The target was a PH domain-containing protein from Bacillaceae: MLISHPYIKVNRKIMNNEQHLIEIEENLVLYKDKVISASDYFHLQDVLDMSFKSISGDSGFLYLHTNRGVFSFHTKTNPVEFIHFYHHLKEKR

The starting design was an 84-residue helical minibinder: MSEEEEREIEELRRLLAERVPLSKEDLEWLVEMARKALRWNPDLLFSFLMRYAADQAAAYGIDTSALEEVIEEMEERIRRRRRQ

Predicted structure:
């Protein structure tokens, strides 16, 4: 594990035929050869780019551009260091 | 990209601007990211646009269930093309 960054995952929960949204904190983890989230596993070679768009303050969305599509991760803190580690790994390759 | 795809993207942009306020800076960033996605793989353009739209809608408390269904269908299409 080189670095991790927390993100908010929203789960749907149905109670009495009503939909409820529950926020759970998970971690996005960077390794030398992969990126792992709570739901997905990405080989680093399949991750084409990584970017962040703030919404308010340090909060926003980290976008993972992959050959399987674009995945987003809602972060409450700016993942600038996580993204820098990712770019360093892609440069060494 | 066909003219029909360009019209569909423009219509989506218009709908997003109507329901979710986007600054000029947000639109400029969006266009730059869309250009990157298109360079890598044209299928990624819609994946990015839909994911971004869903994230913006969710941030403003708008129900995203219909957008998430579209995203999942589009991601499945991308996976099928990779298996060929």
């Amino acid at each position: 594990m080189l670095i991790s960054h927390p993100y908010i995952k929203v789960n749907r929960k149905i109670m009495n035929n009503e939909q409820h949204l529950i926020e759970i904190e998970e971690n996005l983890v960077l390794y030398k050869d992969k990126v792992i989230s709570a739901s997905d596993y990405f080989h680093l070679q399949d991750v084409l780019d990584m970017s962040f768009k703030s919404i308010s303050g340090d909060s926003g969305f980290l976008y993972l551009h992959t050959n399987r599509g674009v995945f987003s991760f809602h972060t409450k803190t700016n993942p600038v260091e996580f993204i820098h580690f990712y770019h360093h790994l892609k440069e060494k390759r | 990209m066909s003219e029909e795809e360009e019209r569909e993207i423009e219509e989506l942009r218009r709908l997003l601007a109507e329901r979710v306020p986007l600054s000029k800076e947000d639109l400029e960033w969006l266009v730059e990211m869309a250009r990157k996605a298109l360079r890598w793989n044209p299928d990624l353009l819609f994946s990015f646009l839909m994911r971004y739209a869903a994230d913006q809608a969710a941030a403003y408390g708008i129900d995203t269930s219909a957008l998430e269904e579209v995203i999942e269908e589009m991601e499945e299409r991308i996976r099928r093309r990779r298996r060929q």

The site lay on a face of the target's β-strands, presenting nonpolar and aromatic residues (L48, F61, Y63, V70) among polar ones (H65, S72) and charged ones (D49, K53). The binder met it mainly with helices 2 and 3. Every structure and effect described here was predicted, and none was measured. All mutations were in the binder, and each mutant was built on the best design so far.

## Mutant 1

The mutations were W to M at position 29, D to F at 55 and T to Y at 64. W29 had packed against target K53 and Y63, while D55 had touched target F61 and hydrogen-bonded to target Y63 and S72. T64 had no steady contact. Predicted recognition of the target was poorer than in the starting design, and no reliable pose emerged. Losing the indole or the carboxylate could explain this, but the effects were not separated.

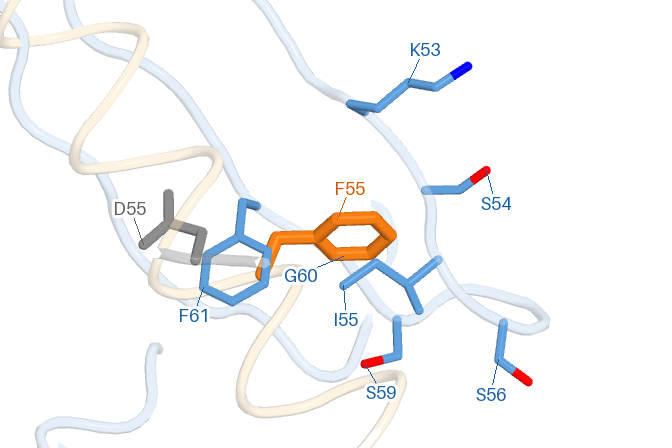
D to F at position 55, overlaid on the earlier pose near target K53, I55 and F61, with the old side chain gray, the new one orange and target residues blue. Each close-up shows one of several predicted models, with close polar atoms joined by dashes; the text follows the consensus of the predictions, so the two can differ.

## Mutant 2

L to E at position 44 replaced a helix 3 leucine that lay against target T66 and G69. The change was expected to make no real difference to binding, and was not kept. E44 touched only G69, while binder S47 gained packing with target V70. This spot beside a target loop may have been exposed enough to tolerate a charge.

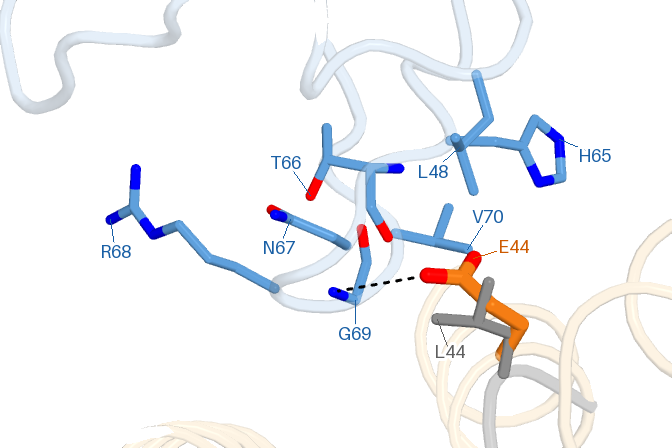
L to E at position 44, with target H65, T66, G69 and V70.

## Mutant 3

K to D at position 36 reversed the charge of a helix 2 residue that formed a salt bridge with target D49. The mutant was predicted to bind more loosely, and its placement became uncertain. Repulsion between the two carboxylates was the likely cause.

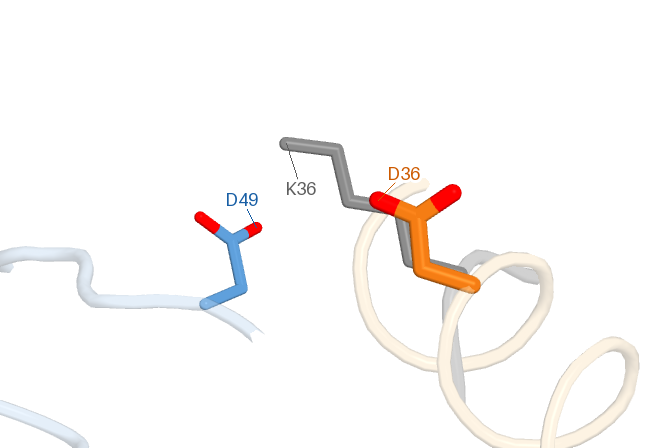
K to D at position 36, with target D49.

## Mutant 4

R to Q at position 51 altered a helix 3 residue that packed on target Y63, V70 and S72 and hydrogen-bonded to the V70 backbone. Against the starting design, predicted binding was far better, and this became the best design so far. Q51 kept the packing but hydrogen-bonded to S72 instead. Binder M33 gained contact with target H65, and binder L44 and S47 with target V70. The shorter, neutral amide probably let the helices settle more snugly on the strands.

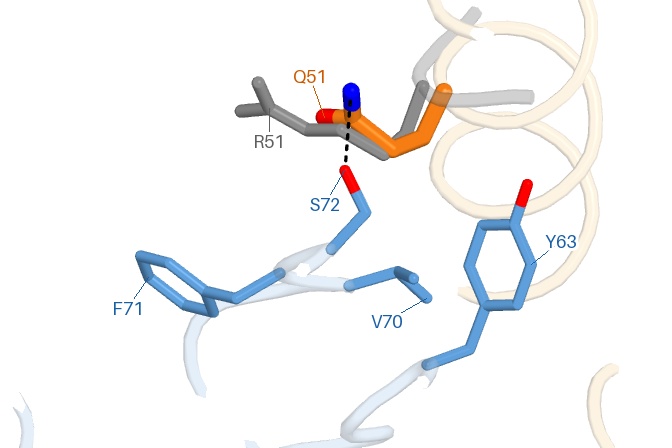
R to Q at position 51, with target Y63, V70 and S72.

## Mutant 5

This mutant combined A to E at position 17, M to I at 33 and W to Y at 40. A17 had no steady contact, M33 packed on target S51 and H65, and W40 on target L48. In the prediction the set seemed to help binding, and all three were carried forward. E17 made no contact and I33 only grazed its partners, but Y40 added a hydrogen bond to the L48 backbone. Binder L44 reached target H65, while K36 lost its salt bridge. The tyrosine hydroxyl may have contributed, though it was not tested alone.

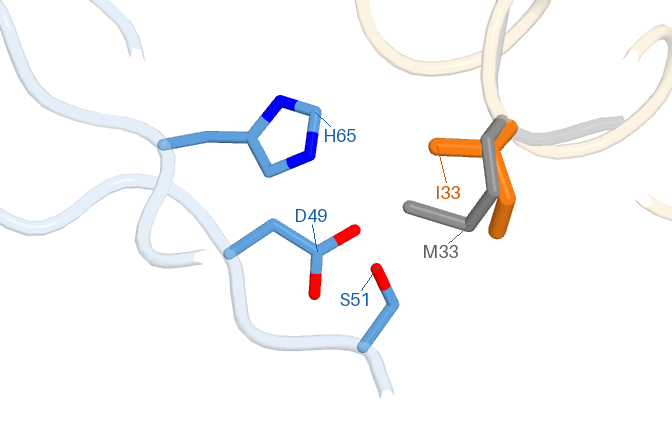
M to I at position 33, with target D49, S51 and H65.

## Mutant 6

R to E at position 77 affected a helix 4 residue with no steady target contact. With it, the modelled binder appeared to bind much less tightly. E77 made no contact either. Binder K36 regained its salt bridge and D26 packed on target K53, but binder L44, Q51 and A59 lost packing on target H65, V70 and F61, respectively. The contacts did not reveal how a remote mutation caused this.

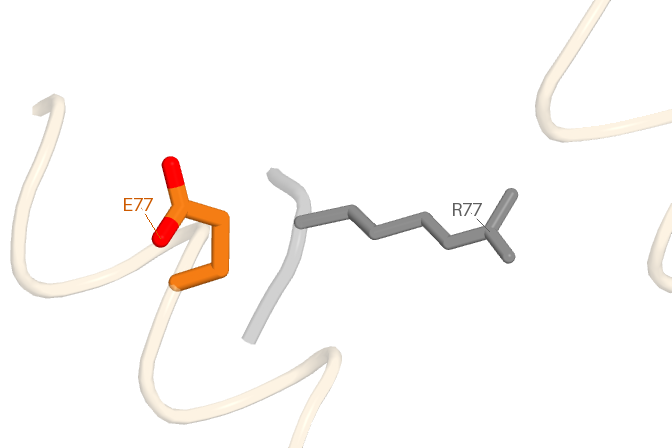
R to E at position 77, with the old binder overlaid on the new pose and no target residue close enough to draw.

## Mutant 7

The mutations were D to G at position 26, Y to A at 40, Y to H at 52 and D to L at 55. D26 had paired with target K53, Y40 had bonded to target L48, Y52 had brushed target K53 and Y63, and D55 had bonded to target Y63 and S72. Predicted recognition was far poorer than in the best design so far, with no dependable pose. Stripping polar anchors from both helices at once was probably too much.

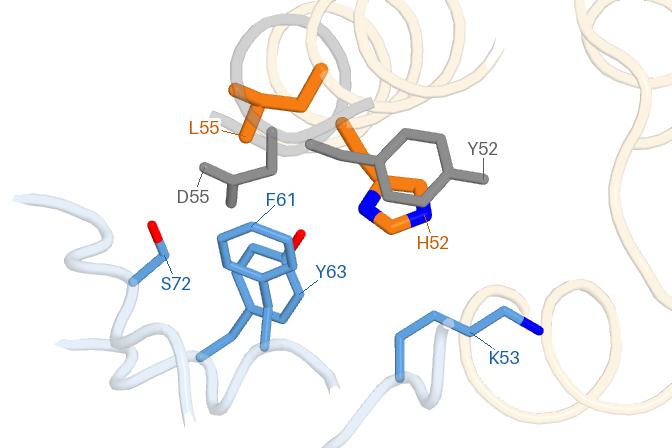
D to L at position 55 and Y to H at 52, overlaid on the earlier pose with target K53, F61, Y63 and S72.

## Mutant 8

R to E at position 14 changed a helix 1 residue that had no steady contact with the target. Adding it was expected to make binding much weaker. E14 also stayed clear of the target. The K36 salt bridge returned, but binder L44 lost target H65 and V70, and binder Q51 lost V70. The cause of this loosening was unclear.

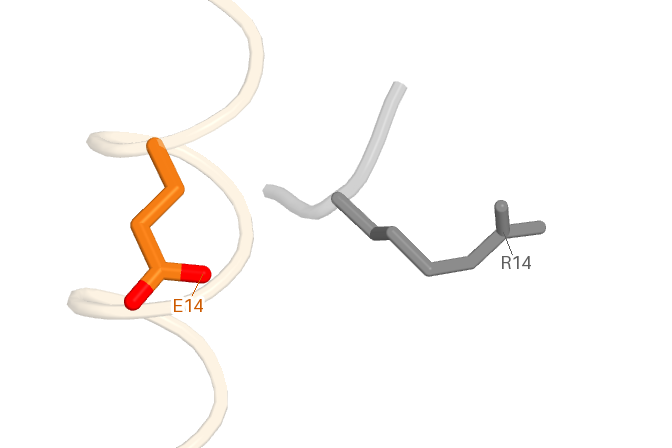
R to E at position 14, with the old binder overlaid on the new pose and no target residue close enough to draw.

## Mutant 9

Y to I at position 40, Y to Q at 52 and D to S at 55 replaced the partner of target L48, a tyrosine grazing target K53 and Y63, and the aspartate bonded to target Y63 and S72. The mutant was predicted to bind far more loosely and could not be placed with confidence. Isoleucine had no hydroxyl, and serine may have been too short to stand in for aspartate.

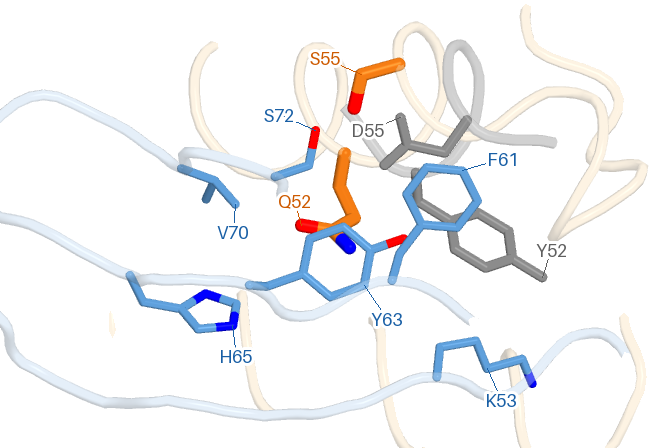
D to S at position 55 and Y to Q at 52, with target K53, F61, Y63 and S72.

## Mutant 10

I to M at position 33 and Y to W at 40 restored starting residues, alongside I to V at 9 and A to G at 57. I33 had grazed target S51 and H65, Y40 had bonded to target L48, and the other two had no steady contact. Relative to the best design so far, predicted binding was worse. M33 packed more fully, W40 touched target L48 and D49, and the K36 salt bridge returned. However, the backbone hydrogen bond and the contact of binder L44 with target H65 disappeared, suggesting that I33 and Y40 were the better pair, although V9 and G57 confounded the comparison.

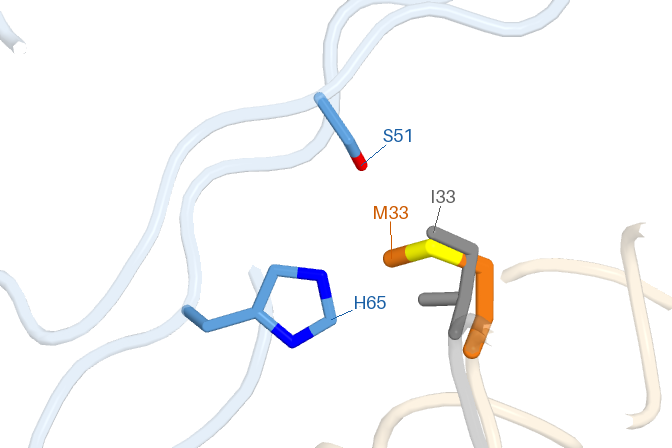
I to M at position 33, with target S51 and H65.

## Mutant 11

The mutations were W to A at position 29, Q to T at 51 and D to L at 55. All three original residues packed on target Y63, and Q51 and D55 hydrogen-bonded to target S72. Computationally, the combination seemed to hurt binding severely, leaving no credible pose. It plausibly dismantled the network around Y63 and S72.

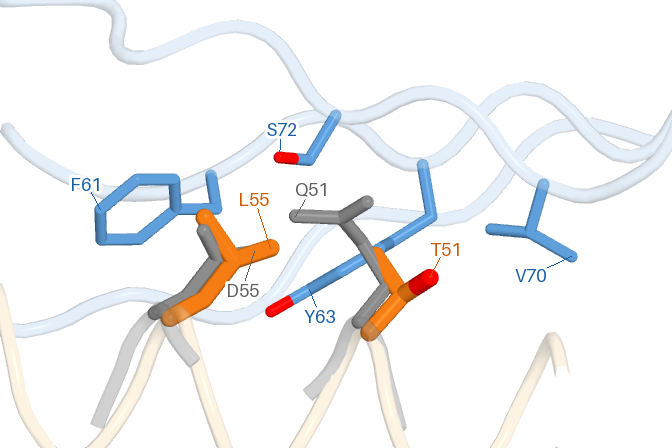
Q to T at position 51 and D to L at 55, overlaid on the earlier pose with target F61, Y63, V70 and S72.

## Mutant 12

This mutant carried K to R at position 36, L to A at 44 and Q to M at 51. K36 had only skimmed target D49, L44 had packed on target H65, G69 and V70, and Q51 had bonded to target S72. With these changes, the modelled binder appeared to bind less tightly. R36 formed a salt bridge with D49, but A44 scarcely reached V70, M51 packed without the hydrogen bond, and binder F48 lost V70. The losses in helix 3 probably outweighed the new ion pair.

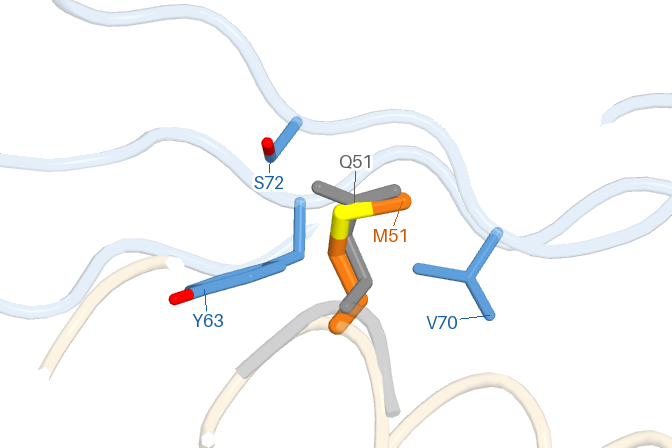
Q to M at position 51, with target Y63, V70 and S72.

## Mutant 13

The mutations were Y to R at position 40, F to N at 48 and Q to R at 51. Y40 had bonded to target L48, F48 had covered target Y63, H65 and V70, and Q51 had bonded to target S72. Predicted recognition was far poorer, and the pose was unresolved. Arginine had already fared worse than glutamine at position 51, and asparagine probably could not replace the phenyl ring's packing.

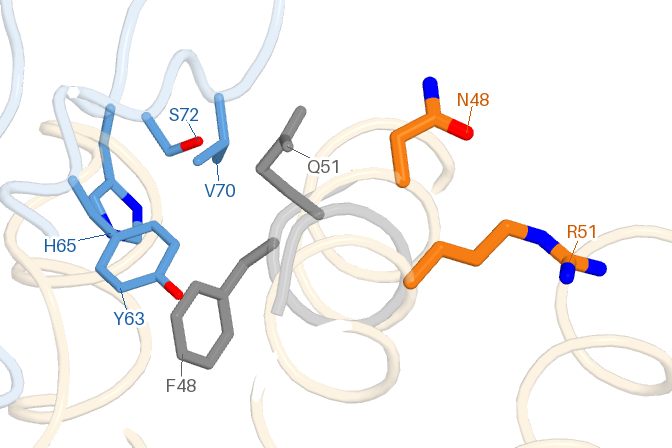
Q to R at position 51 and F to N at 48, overlaid on the earlier pose with target Y63, H65, V70 and S72.

## Mutant 14

L to E at position 44, F to L at 48 and D to F at 55 altered helix 3 residues that together spanned target F61, Y63, H65, G69, V70 and S72. These mutations were expected to weaken binding greatly, and no trustworthy pose was found. Since E44 alone had been neutral in the starting design, suspicion fell mainly on the other two.

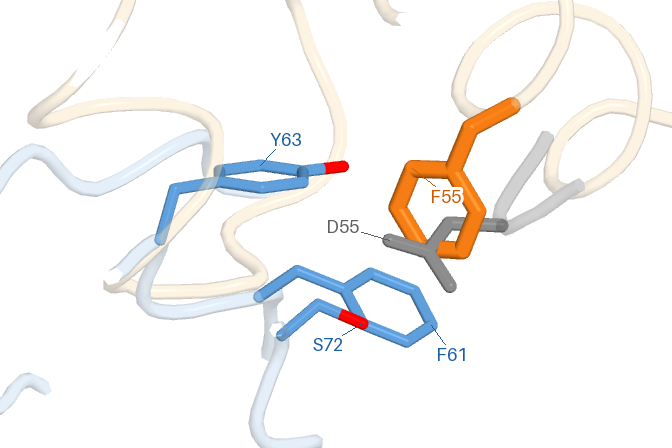
D to F at position 55, overlaid on the earlier pose with target F61, Y63 and S72.

## Mutant 15

Q to M at position 56 changed a helix 3 residue with no steady contact. The mutant was predicted to bind about as well as the best design so far, and was not kept. M56 packed on target I55 and F61, and binder W29 bonded to the target F52 backbone. Extra nonpolar contact at this edge apparently offered little.

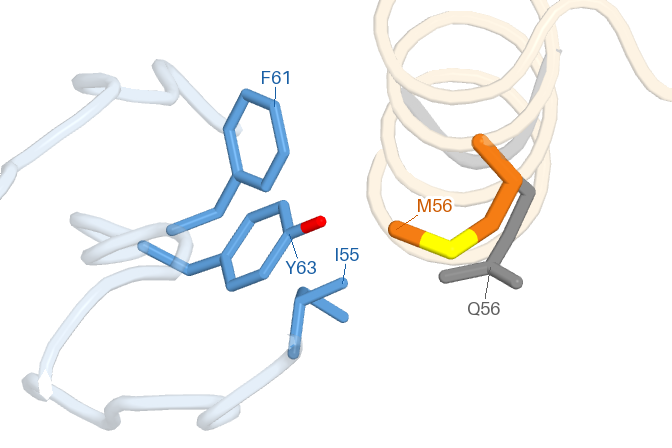
Q to M at position 56, with target I55, F61 and Y63.

## Mutant 16

The mutations were R to E at position 14, K to R at 36, N to S at 41 and A to G at 57. Only K36 had touched the target, lightly, at D49. Compared with the best design so far, predicted binding was better, and all four were carried forward. R36 formed a salt bridge with D49, binder W29 bonded to the target F52 backbone, and the other new residues made no steady contact. Arginine's longer reach may have helped, but was not isolated. E14 had been very unfavorable alone, and the contacts did not explain its tolerance here.

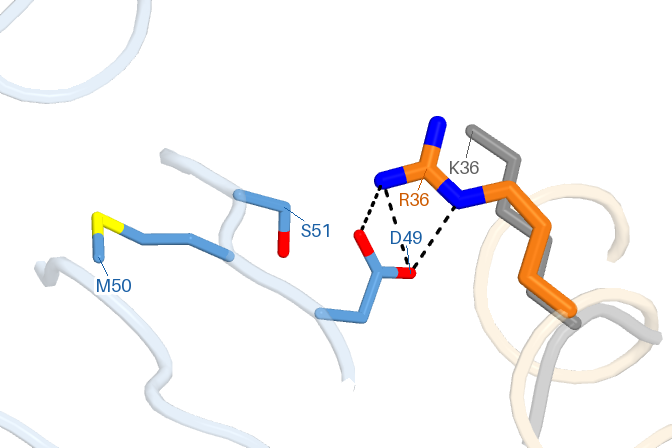
K to R at position 36, with target D49, M50 and S51.

## Mutant 17

This mutant combined R to M at position 36, Q to N at 51, Y to R at 52 and D to L at 55. R36 had paired with target D49, Q51 and D55 had bonded to target S72, and Y52 had brushed target Y63. In the prediction the set seemed to hurt binding badly, and no firm placement was obtained. Removing the salt bridge while disturbing both partners of S72 was a likely reason.

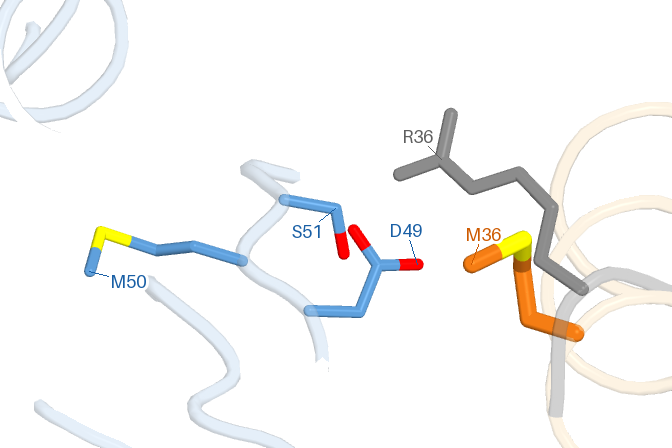
R to M at position 36, overlaid on the earlier pose with target D49, M50 and S51.

## Mutant 18

The mutations were L to F at position 44, F to N at 48 and D to A at 55. L44 and F48 had shared target H65 and V70, while D55 had bonded to target Y63 and S72. With them, the modelled binder appeared to bind far less tightly and had no reliable pose. A larger residue at 44 presumably could not offset the lost packing and hydrogen bonds farther along the helix.

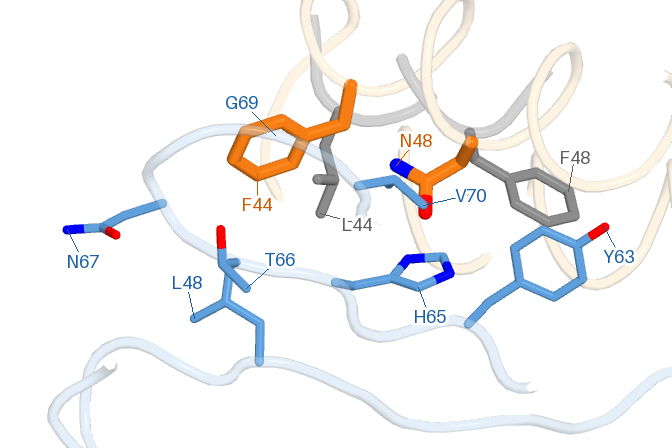
L to F at position 44 and F to N at 48, overlaid on the earlier pose with target Y63, H65, G69 and V70.

## Mutant 19

This mutant carried A to I at position 37, L to E at 44 and Y to M at 52. A37 had grazed target H65, L44 had packed on target H65, G69 and V70, and Y52 had grazed target Y63. Predicted recognition was far poorer than in the best design so far. I37 packed on H65 and M52 on Y63, but E44 only brushed G69. Despite new peripheral contacts, binder W29 lost target Y63, I33 lost target S51, and Y40 lost its hydrogen bond. The bulkier I37 may have displaced helix 2, or E44 may have cost more now that leucine there had more partners.

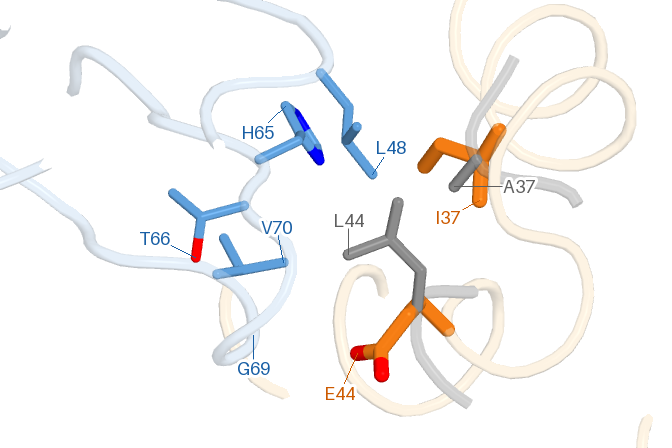
L to E at position 44 and A to I at 37, with target L48, H65, G69 and V70.

## The resulting design

The best design overall was mutant 16, which combined its own mutations with those of mutants 4 and 5: MSEEEEREIEELRELLEERVPLSKEDLEWLVEIARRALRYSPDLLFSFLMQYAADQGAAYGIDTSALEEVIEEMEERIRRRRRQ

Its interface was modelled with confidence, and it was predicted to bind far better than the starting design.

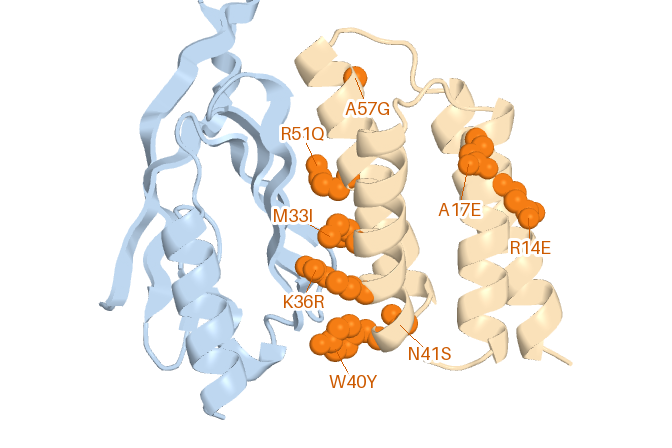
The final complex, with the target pale blue, the binder pale orange and side chains that differ from the start as orange spheres.

The predictions favored a binder whose helix 3 matched the mixed chemistry of the target's strands. Glutamine at position 51, the only gain traced to a single mutation, packed on target Y63 and V70 and bonded to target S72. Aspartate at 55 bonded to target Y63 and S72, while F48 and L44 supplied nonpolar cover for target H65 and V70. Every mutant replacing D55, F48 or W29 lost a reliable pose, although each also carried other mutations.

On helix 2, the favored residues were tryptophan at 29 against target F52, K53 and Y63, isoleucine at 33 against target S51, and tyrosine at 40 bonded to the target L48 backbone. Complementary charges flanked them, with D26 facing target K53 and R36 facing target D49. The predictions argued against an acid at position 36, a return to arginine at 51, and trading the hydrogen-bonding residues at 51 and 55 for nonpolar ones. They also warranted caution with remote charge reversals, which could be costly without touching the target.